Design review of a minibinder against a bacterial DUF4258 domain-containing protein

The site on this bacterial DUF4258 domain-containing protein mixes two kinds of chemistry. Leucines and isoleucines from helices and strands form a greasy surface, with charged side chains and polar backbone groups among them. A binder has to cover the nonpolar parts while leaving each polar group either a partner or access to water.

The target sequence is: MGTEPLGRISTDEILAVLDAGEIIEEYPEDVPYSSCLIFGYARQQRPLHIVCAPVLDEGRLIIITVYQPDPTRWEADWRRRKLR

The starting design, a 93-residue minibinder, is: SYYVEYISAERVKSAEGGDPYIVIEFLLDRRLSEEEERELRAPLERVVNRLKRVLGAISGSPSIEQLKNRTLATMKFRVPKGASREDFIAGMR

Predicted structure:
Amino acid sequence: MGTEPLGRISTDEILAVLDAGEIIEEYPEDVPYSSCLIFGYARQQRPLHIVCAPVLDEGRLIIITVYQPDPTRWEADWRRRKLR
Amino acid sequence: SYYVEYISAERVKSAEGGDPYIVIEFLLDRRLSEEEERELRAPLERVVNRLKRVLGAISGSPSIEQLKNRTLATMKFRVPKGASREDFIAGMR
Repeated sequence: MGTEPLGRISTDEILAVLDAGEIIEEYPEDVPYSSCLIFGYARQQRPLHIVCAPVLDEGRLIIITVYQPDPTRWEADWRRRKLR
Repeated sequence: SYYVEYISAERVKSAEGGDPYIVIEFLLDRRLSEEEERELRAPLERVVNRLKRVLGAISGSPSIEQLKNRTLATMKFRVPKGASREDFIAGMR
């Protein structure tokens, strides 16, 4: 079951990131499943992050959450975390 | 616009036996017009094509189904046993 994000993210925006986005971080210690972070741009250069868990040995690809990254926590490229 | 209420991803066993399916469902918060459905199909197909390659799937197909007050957009992939998380990560980088 997915999470409905704040700031209302439309279906086409999620699909754009799944289509052209790339994994920028991995969370191998996440429980119950290891997860990873996908970054990409939606329409009008809107940056989005998608956290997913590829549990392929169980035949699952779980979309955990979708959000627009916080500019106070991420550098302007939306890939590198700000120190602090 | 129309918005995703939730996304689910489940394993579905093949009715004819063989390799399992990965099914990703996007439940949209309203019915779509015929024009909106056509406009959704192109990006849905692009994602299906990418994920088919990344998952090493034998087949991948989208579908869009109108429900009473919602729309269900689905991506269904037939994935051979032994598909690996590492290949998925490499393909998505």

All structures and outcomes here are computed predictions that no measurement has verified. Each variant is made from the best design so far and compared with it, and substitutions always refer to the binder.

1. The thing to know about R93K is that it is predicted to weaken the interaction with the target. Arg93, the binder's last residue, forms a salt bridge with target Glu26, rests against target Ile23 and hydrogen-bonds to its backbone. Lysine keeps the charge but only grazes target Glu22 and Ile23, suggesting that the position needs arginine's longer reach and broad guanidinium group. Arg93 stays.

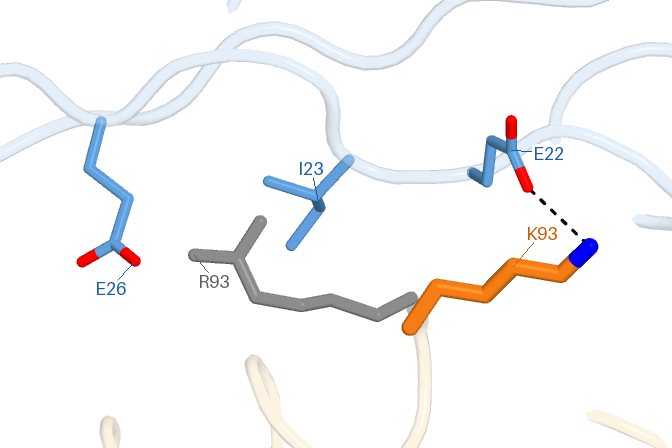
R93K is shown with target Glu22, Ile23 and Glu26, with the old side chain gray, the new one orange and the target's residues blue. Only one of the repeated predictions is pictured each time, with dashes for its possible hydrogen bonds; some don't hold up in repeat predictions, and the text doesn't count them.

2. As for L51F+R85M, the binder is predicted to end up binding far worse. In its first helix, Phe51 meets target Leu18 and Leu61, where leucine hardly reached Leu61. In its second helix, Met85 keeps arginine's contact with target Pro54 and adds Ser34 and Ser35. Binder Arg93, however, loses its hydrogen bond to the target backbone. More contact evidently need not mean a better fit, though neither substitution can be blamed alone. Both are dropped.

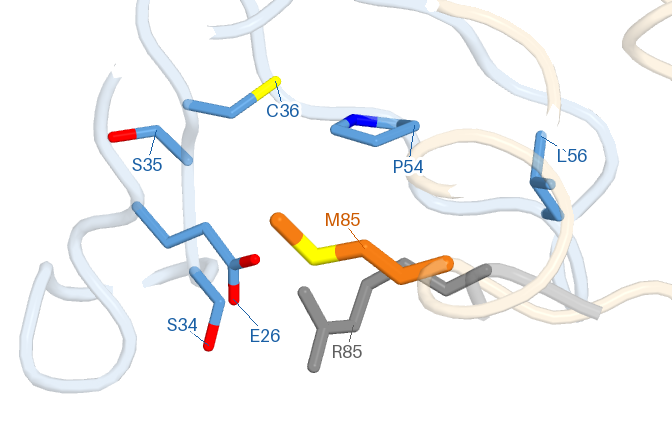
R85M is shown with target residues including Ser34, Ser35 and Pro54.

3. Following P43L+R85K, the modelled complex is much less stable. Leu43 in the binder's first helix keeps proline's contact with target Leu15 and adds Asp12, while Lys85 stays on target Pro54 and gains a hydrogen bond to Ser34. Backbone hydrogen bonds appear elsewhere, but binder Val4 leaves target Ile14 and binder Phe26 leaves target Leu18. The lost nonpolar packing may outweigh the polar gains, and the pair is set aside.

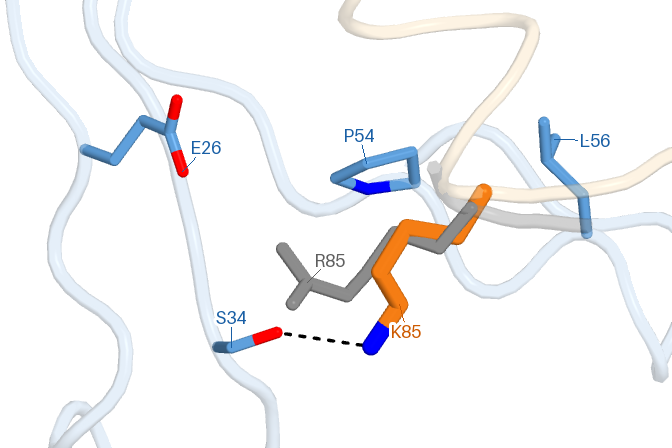
R85K is shown with target Glu26, Ser34, Pro54 and Leu56.

4. The thing to know about E5Y+L55D is that it is expected to weaken the interaction greatly. Glu5 in the binder's first strand only skims target Glu4, whereas Leu55 in its first helix lies against target Leu56. The variant cannot be placed reliably on the target, so its contacts are unknown. A carboxylate facing a leucine is a plausible cost, but the tyrosine may also contribute. Neither is kept.

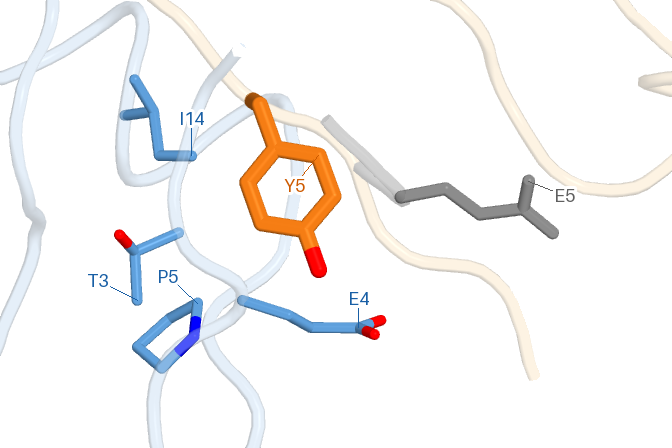
E5Y, laid onto the earlier design's pose, is shown with target Thr3, Glu4, Pro5 and Ile14.

5. As for A42R, the binder ends up binding worse in the prediction. Neither alanine nor arginine at this first-helix position makes lasting contact with the target. Elsewhere, binder Phe88 picks up target Leu56 and binder Phe26 loses target Leu18. The effect may be indirect, as no local contact explains it, and Ala42 remains.

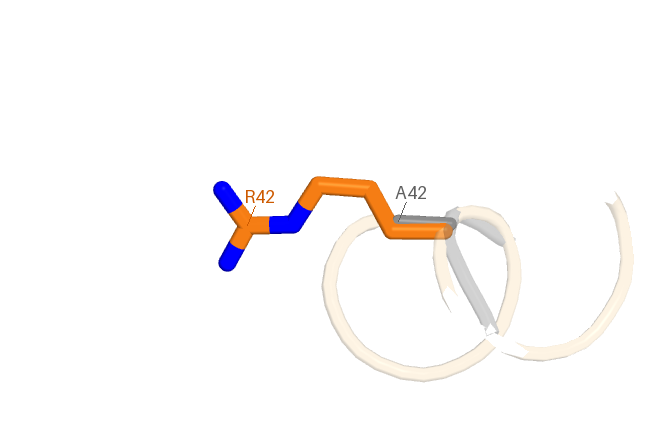
A42R is shown with no target residue close enough to be drawn.

6. Following R50F, the complex is predicted to be far less stable. From the binder's first helix, Arg50 leans on target Asp19 and hydrogen-bonds to the backbone of target Leu18, Asp19 and Gly21, where a helix ends. Such helix ends expose carbonyl oxygens that suit a positively charged donor. Phenylalanine cannot supply those bonds, which probably explains why no dependable bound arrangement emerges. Arg50 is retained.

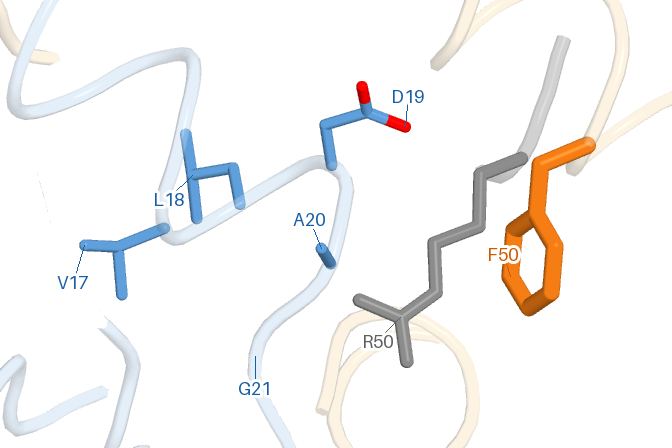
R50F, laid onto the earlier design's pose, is shown with target Val17 through Gly21.

7. The thing to know about E5D is that it leaves the predicted interaction about as it was. Shortening this acidic side chain in the first strand removes a glancing contact with target Glu4, and binder Phe88 gains contact with target Leu56. The glutamate's extra reach seems to contribute little. With no clear advantage to the variant, the starting design remains the best so far.

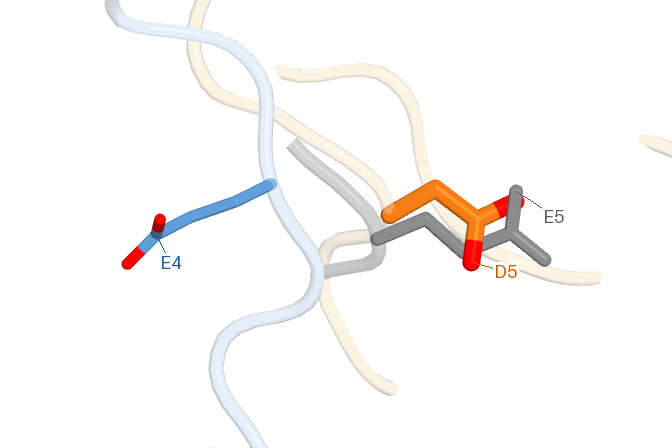
E5D is shown with target Glu4.

8. As for R50K+I89L, the binder is expected to bind far worse. Before the change, binder Arg50 bonds to the end of the target helix, and Ile89 in the binder's second helix sits against target Ile23 and Glu26. Both substitutions look conservative, yet the variant has no trustworthy placement. Lysine may be unable to span the same backbone oxygens, or leucine's different branching may fit poorly. Both are discarded.

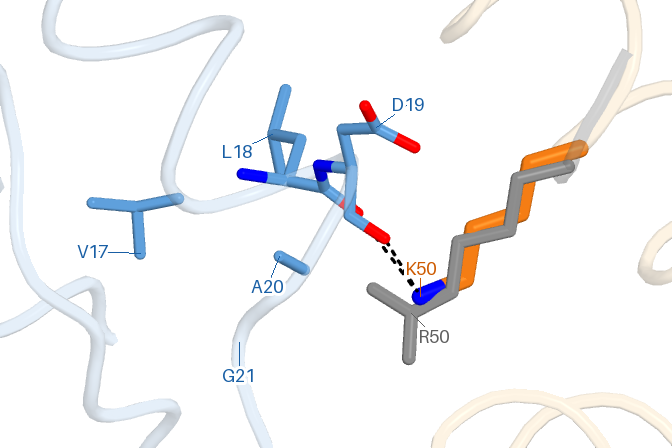
R50K is shown with target Val17, Leu18, Asp19, Ala20 and Gly21.

9. Following I7M+R50Y, the computed complex is much less stable. Ile7 in the binder's first strand pairs its backbone with target Gly2 and touches target Ile63. The variant's position is too uncertain to show what replaces these contacts or those of binder Arg50. The result resembles R50F, so an aromatic ring in place of arginine could be enough to explain it, leaving methionine's effect unknown. Neither goes forward.

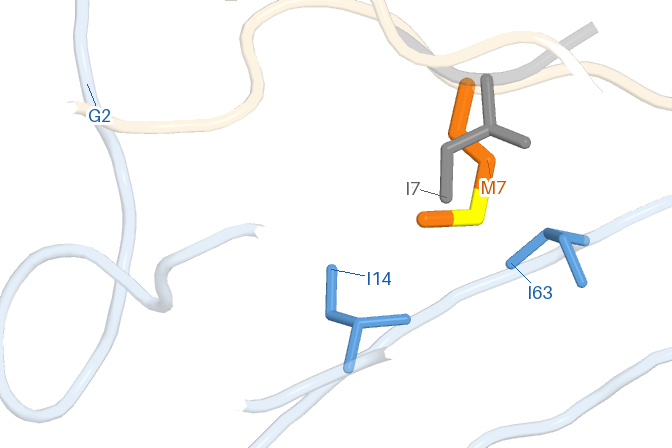
I7M is shown with target Gly2, Ile14 and Ile63.

10. The thing to know about R11A+Y21D is that it is predicted to strengthen the interaction. In the binder's first strand, Arg11 lies against target Glu58 and Gly59, and alanine keeps only Gly59. Position 21 in its second strand just brushes target Gly59 as either residue. Binder Phe88 gains target Leu56, while binder Arg93 loses its hydrogen bond to target Ile23. Less bulk or positive charge near target Arg60 may help, but the contacts offer no clear explanation. Both substitutions enter the best design so far.

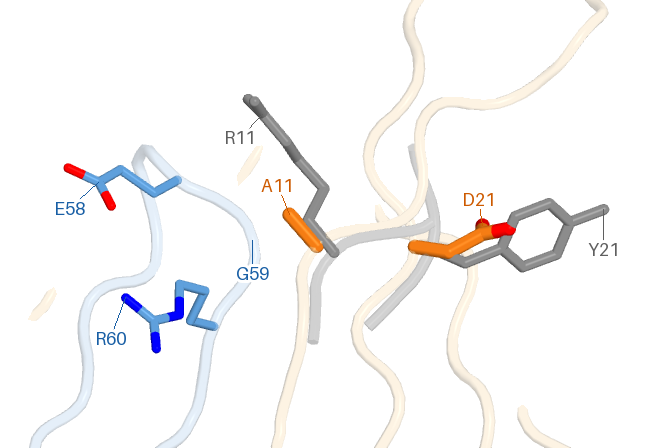
R11A+Y21D is shown with target Glu58, Gly59 and Arg60.

11. As for Y3P+R50K, predicted binding ends up far worse, with no reliable bound structure. Tyr3 in the binder's opening loop had covered target Arg8 and Ser10, and proline removes its aromatic ring and constrains the backbone. Lysine again replaces the arginine that bonds to the target's helix end. R50K is a reasonable suspect, but it has not been tested alone. The pair is dropped.

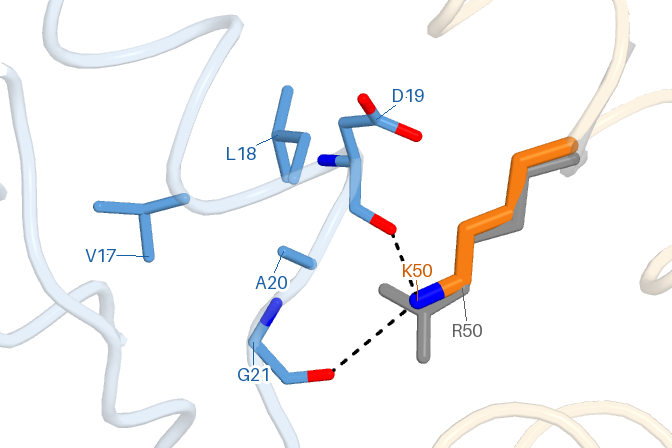
R50K is shown beside target Val17 through Gly21.

12. Following R93G, the modelled complex is far less stable. In the best design so far, the terminal Arg93 still forms its salt bridge with target Glu26, whereas glycine makes only faint contact with target Glu22 and Ile23. A new backbone hydrogen bond between binder Ala11 and target Gly59 does not compensate. As with lysine here, losing the salt bridge is the likely cost, so Arg93 stays.

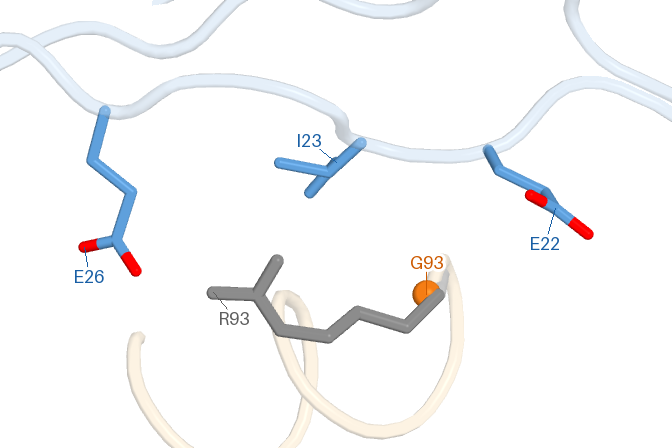
R93G is shown with target Glu22, Ile23 and Glu26.

13. The thing to know about R85I+R93Y is that it sharply weakens the predicted interaction. Binder Arg85 had rested on target Ser34 and Pro54, and binder Arg93 had paired with target Glu26. The variant settles into no convincing position. Tyrosine cannot form the salt bridge, which fits the other results at position 93, although a β-branched isoleucine in the helix may add its own penalty. Neither is adopted.

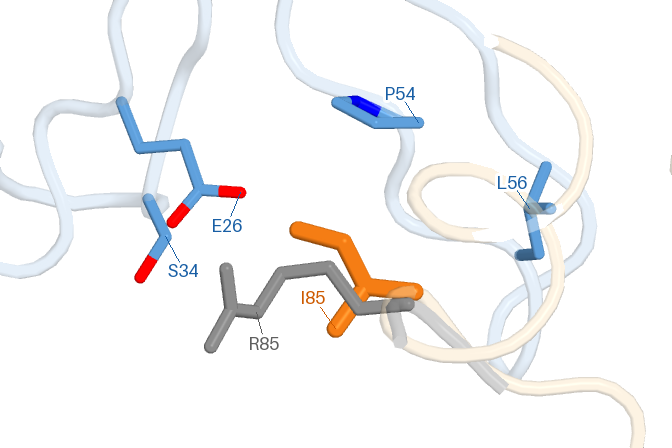
R85I is shown with target Glu26, Ser34, Pro54 and Leu56.

14. As for L40V+A83K, the binder is computed to bind much worse. Position 40 in its first helix scarcely reaches target Thr11 and Leu15 with either side chain. Ala83, in a binder loop, nestles against target Leu56, while lysine only skirts target Leu56 and Asp57. Binder Phe88 also loses Leu56, although binder Arg93 regains its bond to target Ile23. Uncovering that leucine may be costly, but an effect of valine on the binder's fold cannot be excluded. Both are rejected.

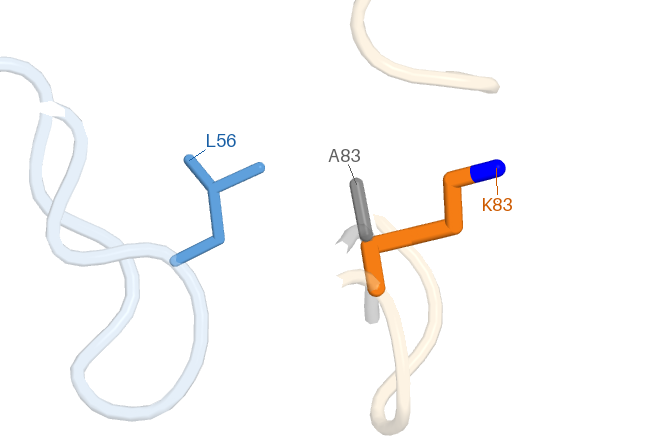
A83K is shown with target Leu56.

15. Following E10K+I58K, the complex is predicted to be more stable. Position 10 in the binder's first strand only grazes target Gly59 and Arg60 before and after, and position 58 in its third strand holds no persistent contact. Binder Ala9 gains a backbone hydrogen bond to target Arg60 and contact with Ile62, while binder Phe26 and Phe88 lose target Leu15 and Leu56, respectively. The first strand may sit better, though neither lysine's own contacts explain the gain. Both are carried forward.

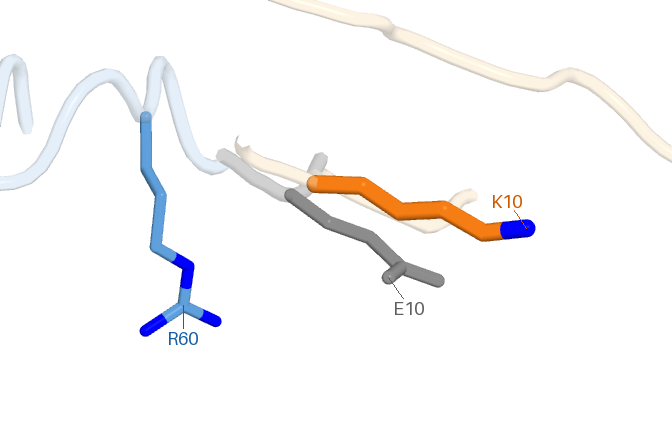
E10K is shown with target Arg60.

16. The thing to know about D21E is that it is expected to weaken the interaction. Either acid at this second-strand position makes only marginal contact with target Gly59, but with glutamate, binder Ala9 loses its backbone hydrogen bond to target Arg60. Since the charge is unchanged, the extra length may disturb how the first strand sits. Asp21 is kept.

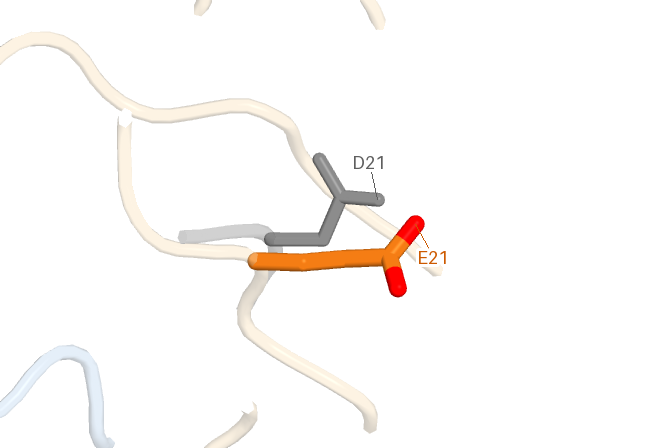
D21E is shown with no target residue near enough to be drawn.

17. As for A9S, the binder is predicted to end up binding better. Serine preserves alanine's backbone hydrogen bond to target Arg60 and its contact with Ile62. It also lies against target Leu61 and hydrogen-bonds to that residue's backbone. Elsewhere, binder Tyr2 gains a backbone hydrogen bond to target Thr11, and binder Phe26 settles onto target Leu15 and Leu18. The hydroxyl probably helps by satisfying a backbone group with little added bulk. Ser9 joins the best design so far.

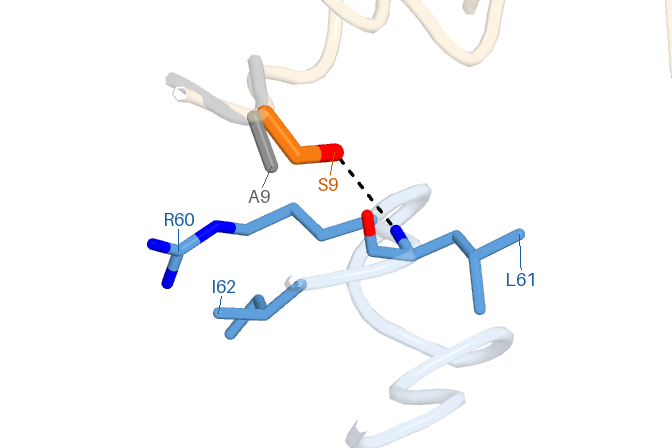
A9S is shown with target Arg60, Leu61 and Ile62.

18. Following V47I, the modelled complex is about equally stable. Both side chains, in the binder's first helix, touch target Leu15, Leu18 and Asp19, while binder Leu51 loses target Leu61 in the variant. The extra carbon appears to be tolerated without reaching anything new, and Val47 stays.

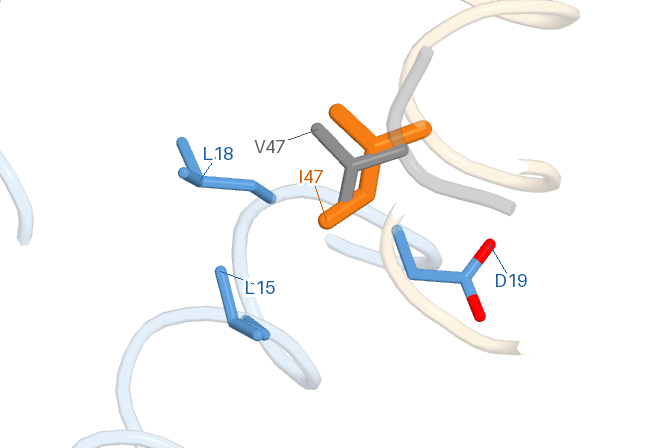
V47I is shown with target Leu15, Leu18 and Asp19.

The best design overall is variant 17, which carries A9S+E10K+R11A+Y21D+I58K. It is predicted to bind far better than the starting design, and its interface is modelled with confidence.

Its sequence is: SYYVEYISSKAVKSAEGGDPDIVIEFLLDRRLSEEEERELRAPLERVVNRLKRVLGAKSGSPSIEQLKNRTLATMKFRVPKGASREDFIAGMR

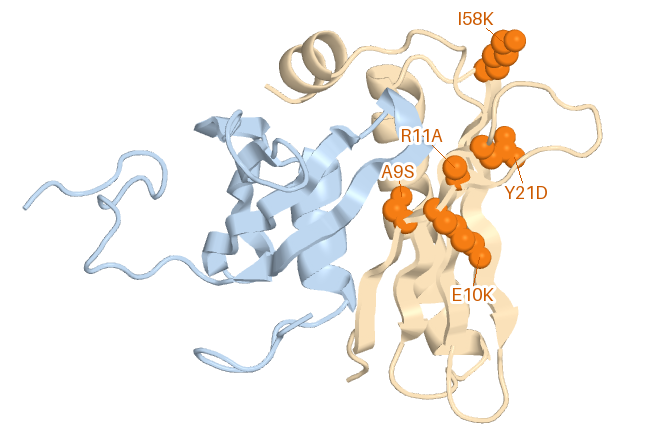
The whole final complex is shown with the target pale blue, the binder pale orange and the side chains that differ from the start as orange spheres.

The predictions favor a binder that keeps the target's nonpolar surface covered with hydrophobic side chains. Binder Val4, Phe26, Pro43 and Val47 together cover Ile14, Leu15 and Leu18 on the target helix. Binder Ile24, Leu51 and Phe88 gather around target Leu61, binder Ile7 and Leu55 meet target Ile63 and Leu56, respectively, and binder Phe88, Ile89 and Met92 surround target Ile23. Most of these roles are read from the modelled structure and have not been tested singly.

Among polar contacts, the predictions favor arginine at binder position 50 for the backbone at the target's helix end, and arginine at 93 for target Glu26. Binder Arg46 and Asp29 add modelled salt bridges to target Asp19 and Arg8, respectively. Along target Gly59 through Ile62, the preferred binder has serine at 9, alanine at 11 together with aspartate at 21, and lysine at 10 together with the more remote lysine at 58. The benefit of each pair is known only jointly.

The predictions argue against replacing binder Arg50 or Arg93, lengthening Asp21 to glutamate or placing arginine at 42. More tentatively, they disfavor charged side chains at binder positions 55 and 83, which face target Leu56, and replacement of binder Arg85, all changed only in pairs. They favor well-placed hydrogen bonds around intact nonpolar packing over simply adding bulk or conserving charge.